# Fitting an antibody to an acidic, aromatic site on a DUF5348 protein

How do you grip a surface where carboxylates sit beside aromatic rings? Acidic side chains give up water reluctantly unless they are offered hydrogen bonds or positive charge, while rings call for nonpolar partners of a matching shape. This site on a DUF5348 domain-containing protein from Paenibacillaceae poses both problems to an antibody Fv.

Target sequence: MKRQKTVIEGRVAYDVENDEWVMYIEDGFVYMGDLYAAVNRRLAAAGEPPLVAGDELEVKLRRAGTG

Starting Fv: VH: EVQLVESGGGLVQPGGSLRLSCAASGFTIGSYSMHWVRQAPGKGLEWVASISKSGSVTYYADSVKGRFTISADTSKNTAYLQMNSLRAEDTAVYYCARGEGPRGLGYWGQGTLVTVSS VL: DIQMTQSPSSLSASVGDRVTITCRASQSKYIVVAWYQQKPGKAPKLLIYSNSNLQSGVPSRFSGSRSGTDFTLTISSLQPEDFATYYCQQANEPPRTFGQGTKVEIK

The predicted pose of the binder on its target:
């Protein structure tokens, strides 16, 4: 069956106890790791402030060869 | 191989003080947050305090704020709970636990009993 | 502060029964919940993290799920070693409050 959901939505938070940026998602959480820095580099290039706790992100899928 | 061993519990009068220790082995406490959780006899679990892996940030339950102080000594690989102005309602088994971030408390000690009674 | 309201406080069940325990969070979406098992005289043991993920070494008869602010621990076929008290905990951030516990007793 074809996937009905091609996006993961999450809310950015700072895990102060572990000094780690996380994204809470419907099915739990992920540590952002290098993604935090990459998003902030993109924001800076666009003249935007960096991510803050409470910001929301969407991860969208484009399949290879569907183009 | 991860182990946590609490010590320092005992009988103390109301208004007294005790210092609990949590000796860690199989890991370095500076790499994880450390937590204290207590359980009064016949009752449920109550989260009490945590200290960040860096040791610079601490959190407390409202029930103990201002009376209890969590700390860590990385050179001894040991966390501590200083308990002052003890009350009868502080009577509990005190567990230390290693924090796993938003996964919760992955490793626990076996607990040490604190009894606050006249 | 996030409050966890756990139900039931106790239940009686037989070996082989399906058992369901529920925690309700008092606020906010994007809550992550951990579930713990505690046997008398022993420390709690982490069973489930991030709502539905089994901790290493936990049997597959345990499962966790979420619907809105309702979080559920299920034991699909109760075994003799599963008679214990179970706790949920909100694991997002301090204060990391626990539910009041559910004692699962042999019928």
């Amino acid at each position: 069956m074809k996937r009905q959901k091609t996006v993961i939505e999450g809310r950015v938070a700072y895990d102060v106890e572990n000094d780690e940026w996380v994204m809470y998602i419907e099915d739990g959480f992920v540590y952002m790791g290098d993604l935090y820095a990459a998003v902030n580099r993109r924001l800076a290039a666009a003249g935007e402030p960096p991510l803050v706790a409470g910001d929301e992100l969407e991860v969208k899928l484009r399949r290879a060869g569907t183009g | 191989e991860v182990q946590l061993v609490e010590s320092g519990g005992g009988l103390v009068q109301p208004g007294g003080s005790l210092r609990l220790s949590c000796a860690a082995s199989g890991f370095t406490i500076g790499s994880y947050s450390m937590h204290w959780v207590r359980q009064a006899p016949g009752k449920g679990l109550e989260w009490v305090a945590s200290i960040s892996k860096s040791g610079s940030v601490t959190y407390y339950a409202d029930s103990v704020k201002g009376r209890f102080t969590i700390s860590a000594d990385t050179s001894k690989n040991t966390a501590y709970l200083q308990m002052n102005s003890l009350r009868a309602e502080d009577t509990a088994v005190y567990y230390c636990a290693r924090g796993e971030g938003p996964r919760g408390l992955g490793y626990w000690g076996q607990g040490t009993l604190v009894t606050v009674s006249s | 502060d996030i409050q966890m309201t756990q139900s039931p406080s106790s239940l009686s069940a037989s070996v082989g029964d399906r058992v369901t325990i529920t925690c309700r969070a008092s606020q906010s979406k994007y809550i992550v919940v951990a579930w713990y098992q505690q046997k008398p005289g022993k420390a709690p043991k982490l069973l489930i993290y991030s709502n539905s993920n089994l901790q290493s070494g936990v049997p597959s008869r345990f499962s966790g799920s979420r619907s809105g602010t309702d979080f559920t621990l299920t034991i699909s076929s109760l075994q003799p070693e599963d008679f214990a008290t179970y706790y949920c905990q909100q694991a997002n951030e301090p204060p990391r409050t626990f539910g009041q516990g559910t004692k699962v007793e042999i019928k």

All structures and outcomes here are computed predictions, not laboratory measurements. Numbering runs sequentially along each chain, with no antibody scheme applied. Binder residues carry VH or VL, and the rest are the target's.

In the starting model, the target's Glu17 projects from a loop toward VH Ser33, VH Ser50, VH Ser52 and VL Arg96. Its Tyr24 and Phe29 lie on strands and meet CDR-H3 and the light-chain loops. Each step makes substitutions in the baseline, meaning the best design so far.

## 1. How does VH E100I + VH P102L + VL N92M compare with the baseline?

It probably underperforms. In CDR-H3, VH Leu102 keeps proline's contacts with Tyr24 and Phe29 and adds Asp15, Val22 and a backbone hydrogen bond to Tyr31, while VH position 100 still only grazes Tyr31. In CDR-L3, VL Met92 stays against Tyr24 but loses the backbone hydrogen bond to it. That loss may matter, though the three effects cannot be separated.

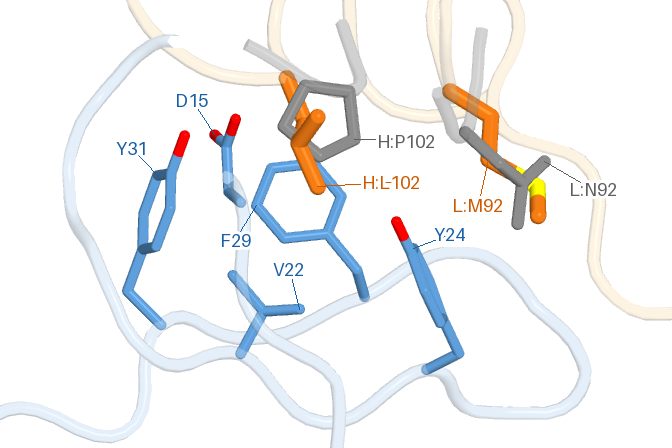
VH P102L and VL N92M, with old side chains gray, new ones orange, and target Asp15, Val22, Tyr24, Phe29 and Tyr31 blue. Each close-up shows one of several predicted models, with close polar atoms joined by dashes; a bond that most other predictions lack is treated as absent in the text.

## 2. Would you keep VL S50T or drop it?

Either way, predicted binding doesn't shift, so the baseline stays. This CDR-L2 serine skims Asp27, Gly28 and Phe29. Threonine, one methyl group larger, settles against the last two, apparently too small a gain to register.

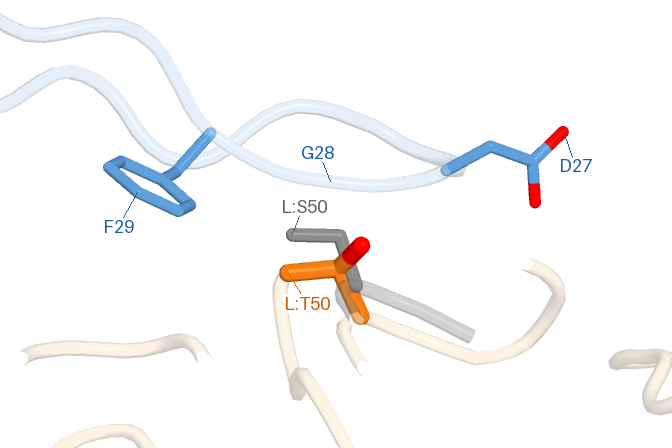
VL S50T beside target Asp27, Gly28 and Phe29.

## 3. How does VH S52T + VH R103V alter recognition of the target?

Predicted recognition is unchanged, and neither substitution is retained. VH Thr52 rests against Glu17 as serine does, and VH Val103 takes over arginine's contact with Phe29, suggesting that this contact needs no charge. Glu17 trades its hydrogen bond with VH Ser50 for one with VH Ser33, and the framework residue VL Arg66 gains a salt bridge to Asp27.

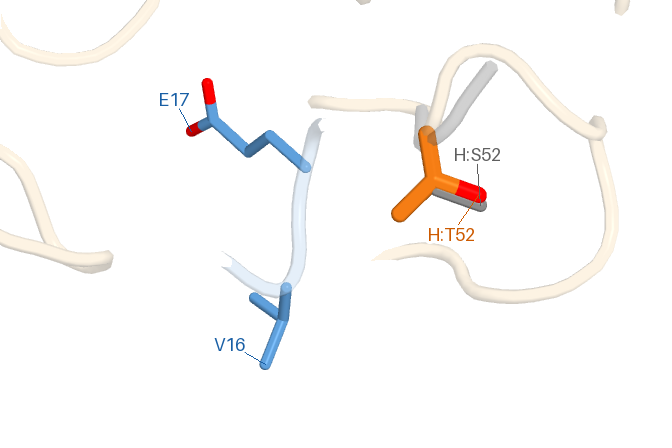
VH S52T beside target Val16 and Glu17.

## 4. How does VH P102G + VH R103I + VL Y30F fare against the baseline?

It is predicted to fall far short. In the baseline, VH Pro102 lies against Tyr24 and Phe29, VH Arg103 against Phe29, and VL Tyr30 across Gly10, Arg11, Tyr24 and Ile25. The variant cannot be placed reliably, so its contacts are unknown. Replacing rigid proline with glycine could remove packing and loosen CDR-H3, but the other substitutions may contribute.

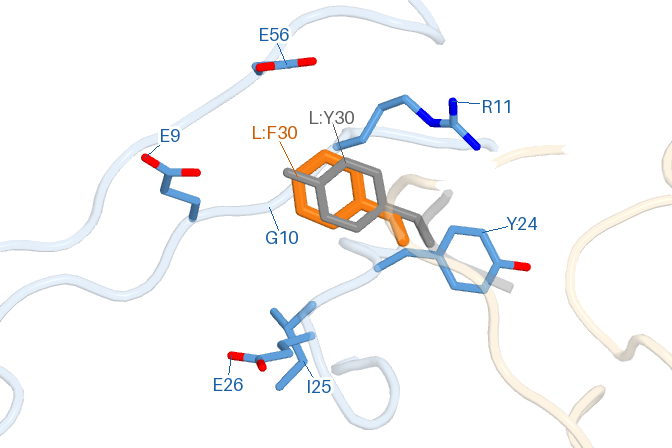
VL Y30F among target Gly10, Arg11, Tyr24, Ile25 and their neighbours.

## 5. Is VH S50T + VH K53R + VH P102R one to keep or drop?

Drop it, as modelled binding suffers. In the baseline's CDR-H2, VH Ser50 hydrogen-bonds to Glu17, and VH Lys53 holds the backbone of Glu17 and Asn18. This step alters both and puts a long, charged side chain where proline meets the aromatic rings. Either region could be disturbed, and there is no trustworthy pose to say which.

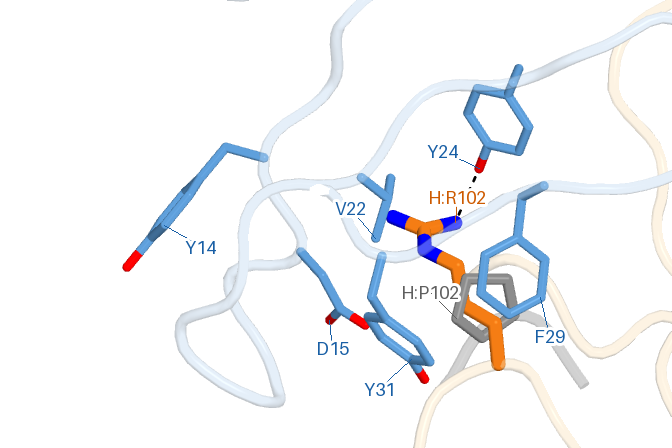
VH P102R near target Asp15, Val22, Tyr24, Phe29 and Tyr31.

## 6. What does VH P102F + VL S50R do to recognition?

Predicted recognition worsens sharply. Both original residues are compact and sit near Phe29, the proline snugly and the serine loosely. Two bulky replacements might crowd that patch, although the modelled complex is too uncertain to show it.

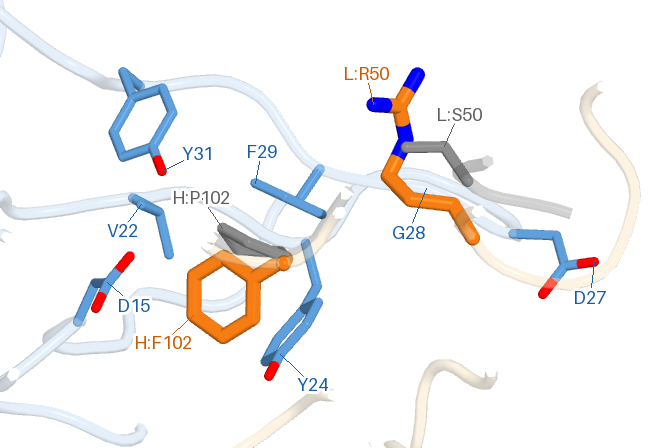
VH P102F and VL S50R around target Tyr24, Asp27, Gly28, Phe29 and Tyr31.

## 7. How does VH P102G + VL V32A measure up to the baseline?

It probably does worse. VH Pro102 and VL Val32 both touch Tyr24, with the proline also reaching Phe29 and the valine Gly28. No dependable pose emerges for the variant, but trimming both side chains plausibly leaves this surface poorly covered.

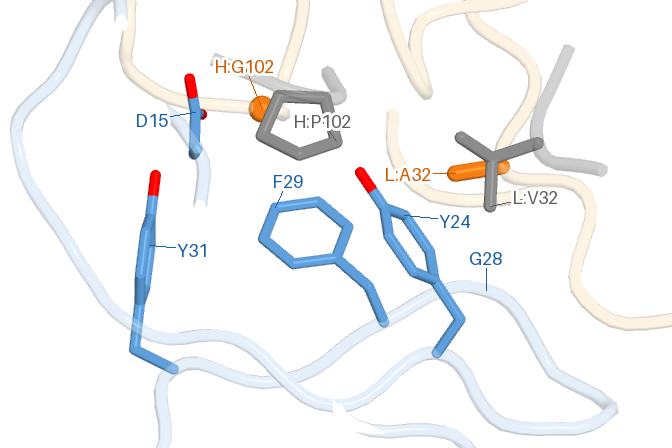
VH P102G and VL V32A near target Tyr24, Gly28 and Phe29.

## 8. Would you keep or drop VH P102R + VL Y30D + VL S50I?

Drop it, since binding is expected to weaken. Two residues that cover Tyr24 become charged, and the small serine near Phe29 grows. Burying charge against a ring can be costly, but with the variant's placement unresolved, that explanation is tentative.

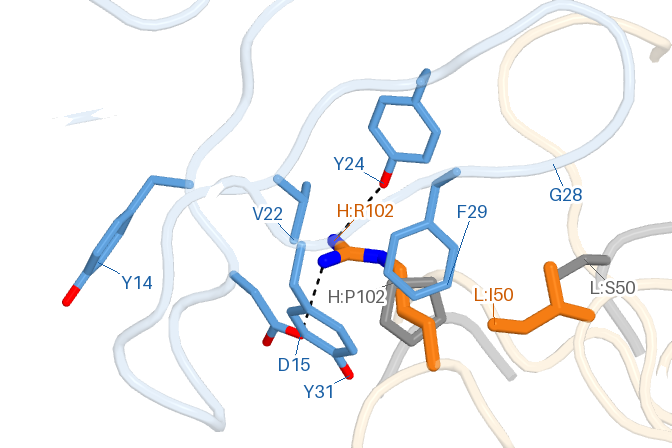
VH P102R and VL S50I near target Tyr24, Gly28, Phe29 and Tyr31.

## 9. How does VH G101D + VL V32L affect recognition?

Computed recognition stays about the same, and the baseline stands. VH Asp101 turns a glancing contact with Tyr31 into a hydrogen bond, and VL Leu32 reaches Asp27 as well as Tyr24 and Gly28. Salt bridges form from VH Arg103 to Asp15 and from VL Arg66 to Asp27. However, VH Pro102 comes off Tyr24, so gains and losses may cancel.

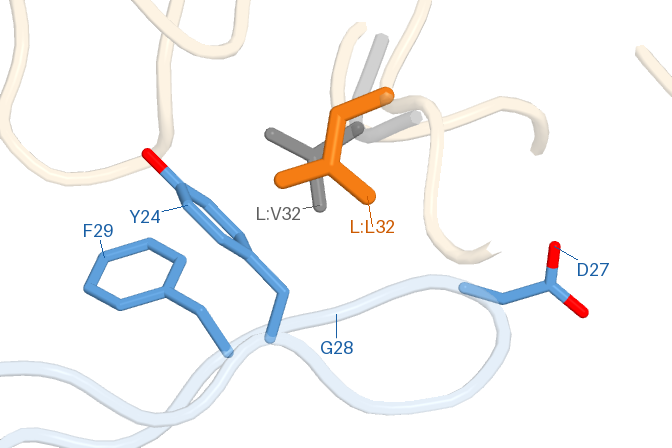
VL V32L beside target Tyr24, Asp27, Gly28 and Phe29.

## 10. Where does VH H35Y stand relative to the baseline?

It probably matches it, and is not carried forward. This CDR-H1 histidine hardly reaches Glu17, whereas tyrosine lies against it and makes a hydrogen bond. VL Arg96 also gains a salt bridge to Asp15. The contacts don't explain why these additions bring no benefit.

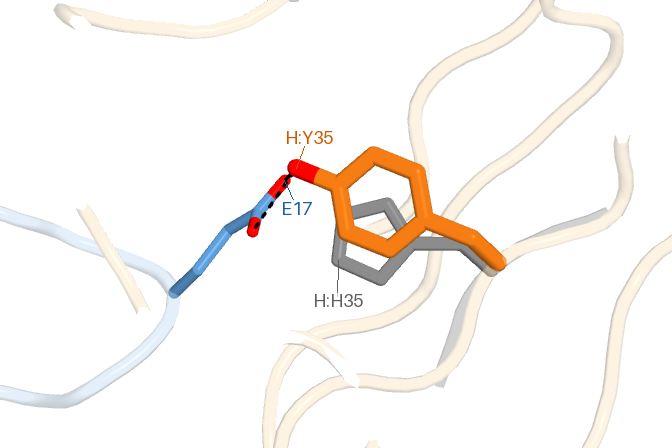
VH H35Y beside target Glu17.

## 11. Should VL K29R stay or go?

Keep it: predicted binding improves, and this becomes the baseline. The CDR-L1 lysine sits close to the target's Arg11, positive against positive. Arginine carries the same charge but forms salt bridges with Glu9 and Glu26, probably because its longer reach and broad guanidinium group can engage both acids. The VL Arg66 bridge to Asp27 appears too, though it accompanies no improvement in steps 3 and 9.

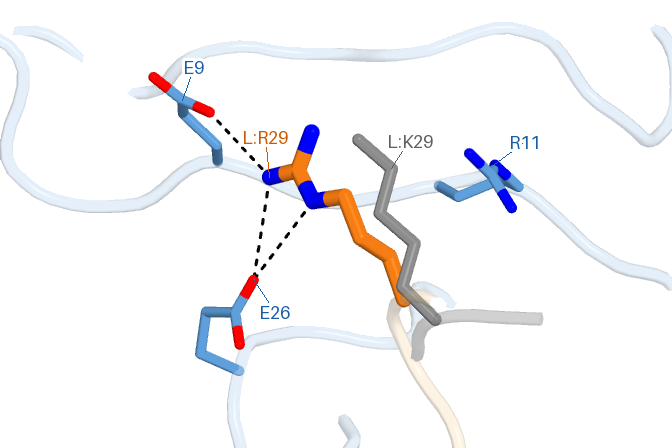
VL K29R among target Glu9, Arg11 and Glu26.

## 12. How does VH R103Y change recognition?

Recognition is predicted to worsen. Tyrosine leans on Phe29 just as arginine does, and some packing is added nearby. But VH Ser50 loses its hydrogen bond to Glu17, VH Tyr59 leaves Val16, and VL Arg29 loses its bridge to Glu26. In this setting, accommodating the ring may shift the wider interface.

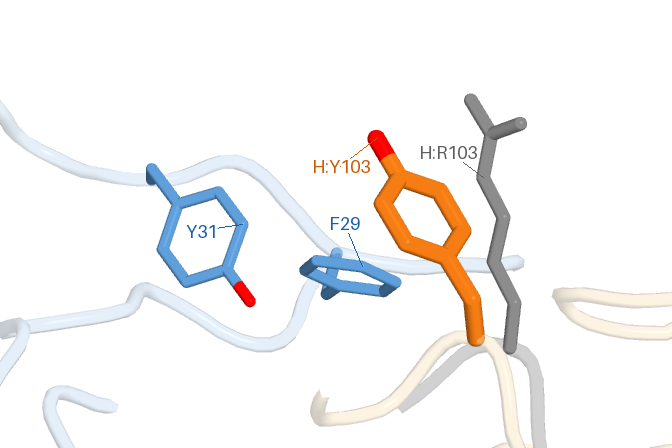
VH R103Y beside target Phe29 and Tyr31.

## 13. How does VL Y30F compare with the baseline?

It probably performs about equally, so tyrosine stays. Phenylalanine covers the same stretch of Gly10, Arg11, Tyr24, Ile25 and Glu26, and adds Glu9. The ring seems to do the work here, with the hydroxyl dispensable.

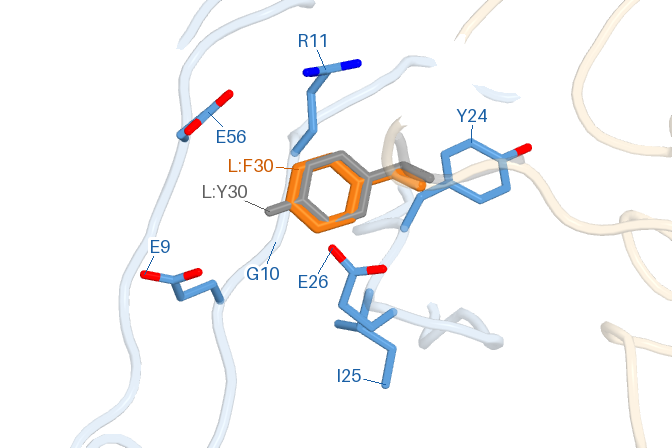
VL Y30F against target Glu9, Gly10, Arg11, Tyr24, Ile25 and Glu26.

## 14. Would you keep VH E100D + VH R103Y + VL Y30F or drop it?

Keep it, because modelled binding improves, and all three enter the baseline. VH Glu100 has no stable partner on the target, but the shorter aspartate hydrogen-bonds to Asn18. VH Tyr103 and VL Phe30 preserve their predecessors' packing. Glu17 gains hydrogen bonds from VH Ser33 and VH His35 while losing touch with VH Ser50 and VL Pro94.

Alone, VH R103Y is unfavorable and VL Y30F neutral. That points to the aspartate or to cooperation among the three, but VH E100D is never tested by itself.

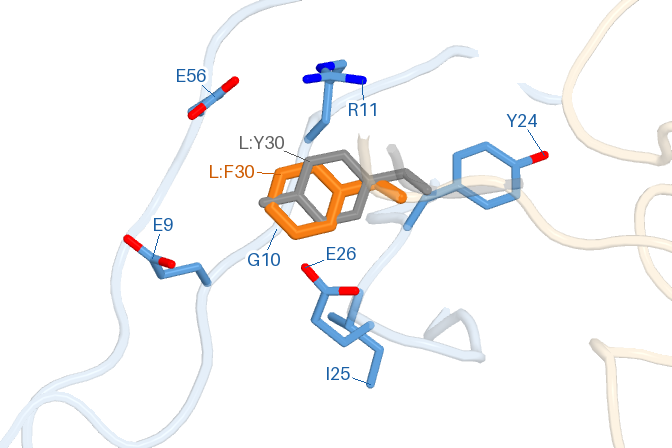
VL Y30F with target Glu9, Gly10, Arg11, Tyr24, Ile25 and Glu26.

## 15. What happens to recognition with VH Y59T + VL S50V?

Predicted recognition improves, and the pair joins the baseline. VL Val50 sits against Phe29, which serine only brushes, giving the ring a nonpolar partner. In CDR-H2, VH Thr59 gives up tyrosine's contact with Val16, and VH Val57 meets that residue instead. Either change could account for the gain.

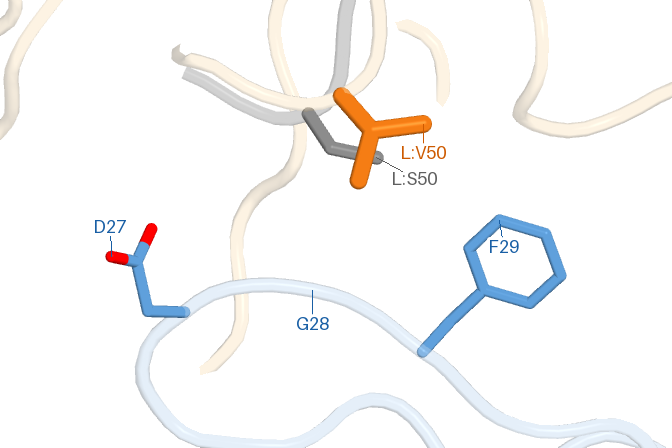
VL S50V beside target Asp27, Gly28 and Phe29.

## 16. How does VL V50D fare against the baseline?

It probably underperforms, so valine stays. Aspartate still touches Phe29, which suggests a problem of chemistry. A carboxylate is costly to pull out of water against a nonpolar ring, and the nearby Asp27 may repel it.

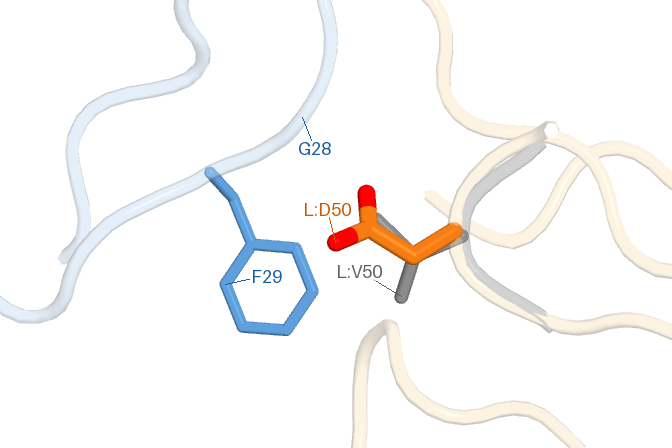
VL V50D beside target Gly28 and Phe29.

## 17. Should VH S52T + VH Y103I + VL A91Y be kept or dropped?

Drop it, as computed binding suffers badly. In the baseline, VH Ser52 meets Glu17, VH Tyr103 meets Phe29, and VL Ala91 just reaches Tyr24. The variant yields no reliable pose. Since step 3 tolerates VH Thr52 with a branched residue at VH position 103, crowding by VL Tyr91 is a reasonable but unproven suspect.

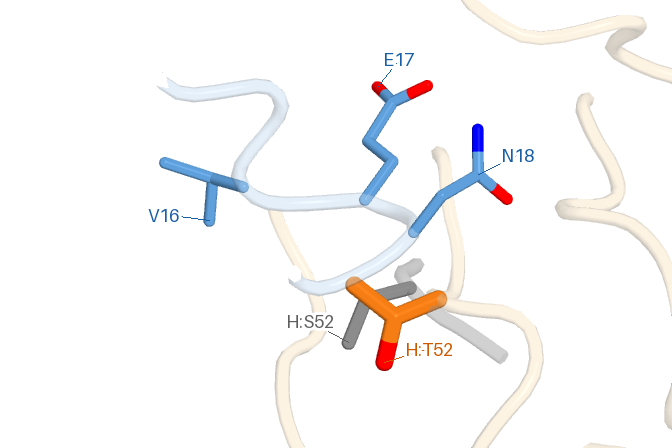
VH S52T beside target Val16, Glu17 and Asn18.

## 18. How does VH G101D + VL F30S + VL R96N alter recognition?

Predicted recognition becomes far worse, and the baseline holds. The substitutions remove the broad ring of VL Phe30 and the charge that pairs VL Arg96 with Glu17. They also put an acid at VH position 101, whose backbone hydrogen-bonds to that same glutamate. Any of these could hurt, and the new contacts cannot be assigned with confidence.

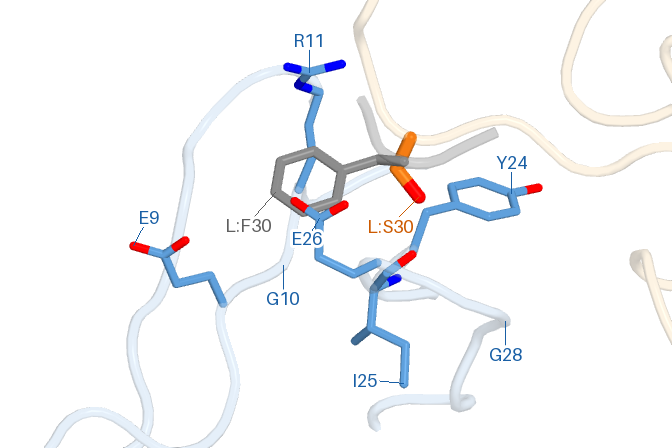
VL F30S, with the variant laid onto the baseline's pose, near target Gly10, Arg11, Tyr24 and Ile25.

## What this target wants from a binder

The best design is the one from step 15, which is predicted to be far better than the start and has a confidently modelled interface. It carries VH Y59T + VH E100D + VH R103Y + VL K29R + VL Y30F + VL S50V.

Final Fv: VH: EVQLVESGGGLVQPGGSLRLSCAASGFTIGSYSMHWVRQAPGKGLEWVASISKSGSVTTYADSVKGRFTISADTSKNTAYLQMNSLRAEDTAVYYCARGDGPYGLGYWGQGTLVTVSS VL: DIQMTQSPSSLSASVGDRVTITCRASQSRFIVVAWYQQKPGKAPKLLIYVNSNLQSGVPSRFSGSRSGTDFTLTISSLQPEDFATYYCQQANEPPRTFGQGTKVEIK

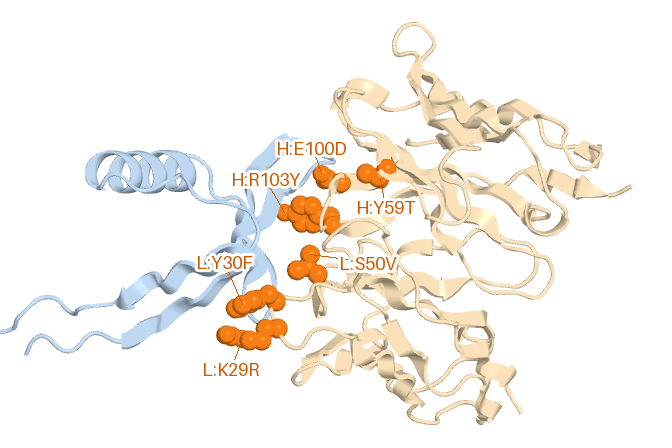
The whole final complex, with the target pale blue, the binder pale orange, and side chains that differ from the start as orange spheres.

For the target's acids, the predictions favor hydrogen-bond donors and well-placed arginines. Glu17 is held by VL Arg96, VH Ser33, VH His35 and the backbones of VH Lys53 and VH Gly101, while the short VH Asp100 engages the neighbouring Asn18. VL Arg29 bridges Glu9 and Glu26 where lysine does not, and VL Arg66 pairs with Glu26 and Asp27.

For the aromatic patch, they favor closely fitted, uncharged side chains. That means a ring at VL position 30, either phenylalanine or tyrosine, and compact residues around Tyr24 and Phe29: VH Pro102, VL Val32 and VL Val50. VL Asn92 adds a backbone hydrogen bond to Tyr24. VH Tyr103 also covers Phe29, but is favored only in combination.

The predictions argue against an acid at VL position 50, and against combinations that strip away the VL Phe30 ring and the VL Arg96 charge. They also suggest caution about adding bulk at VL Ala91 or replacing VH Pro102. Every variant lacking that proline fares worse, although each carries other substitutions too.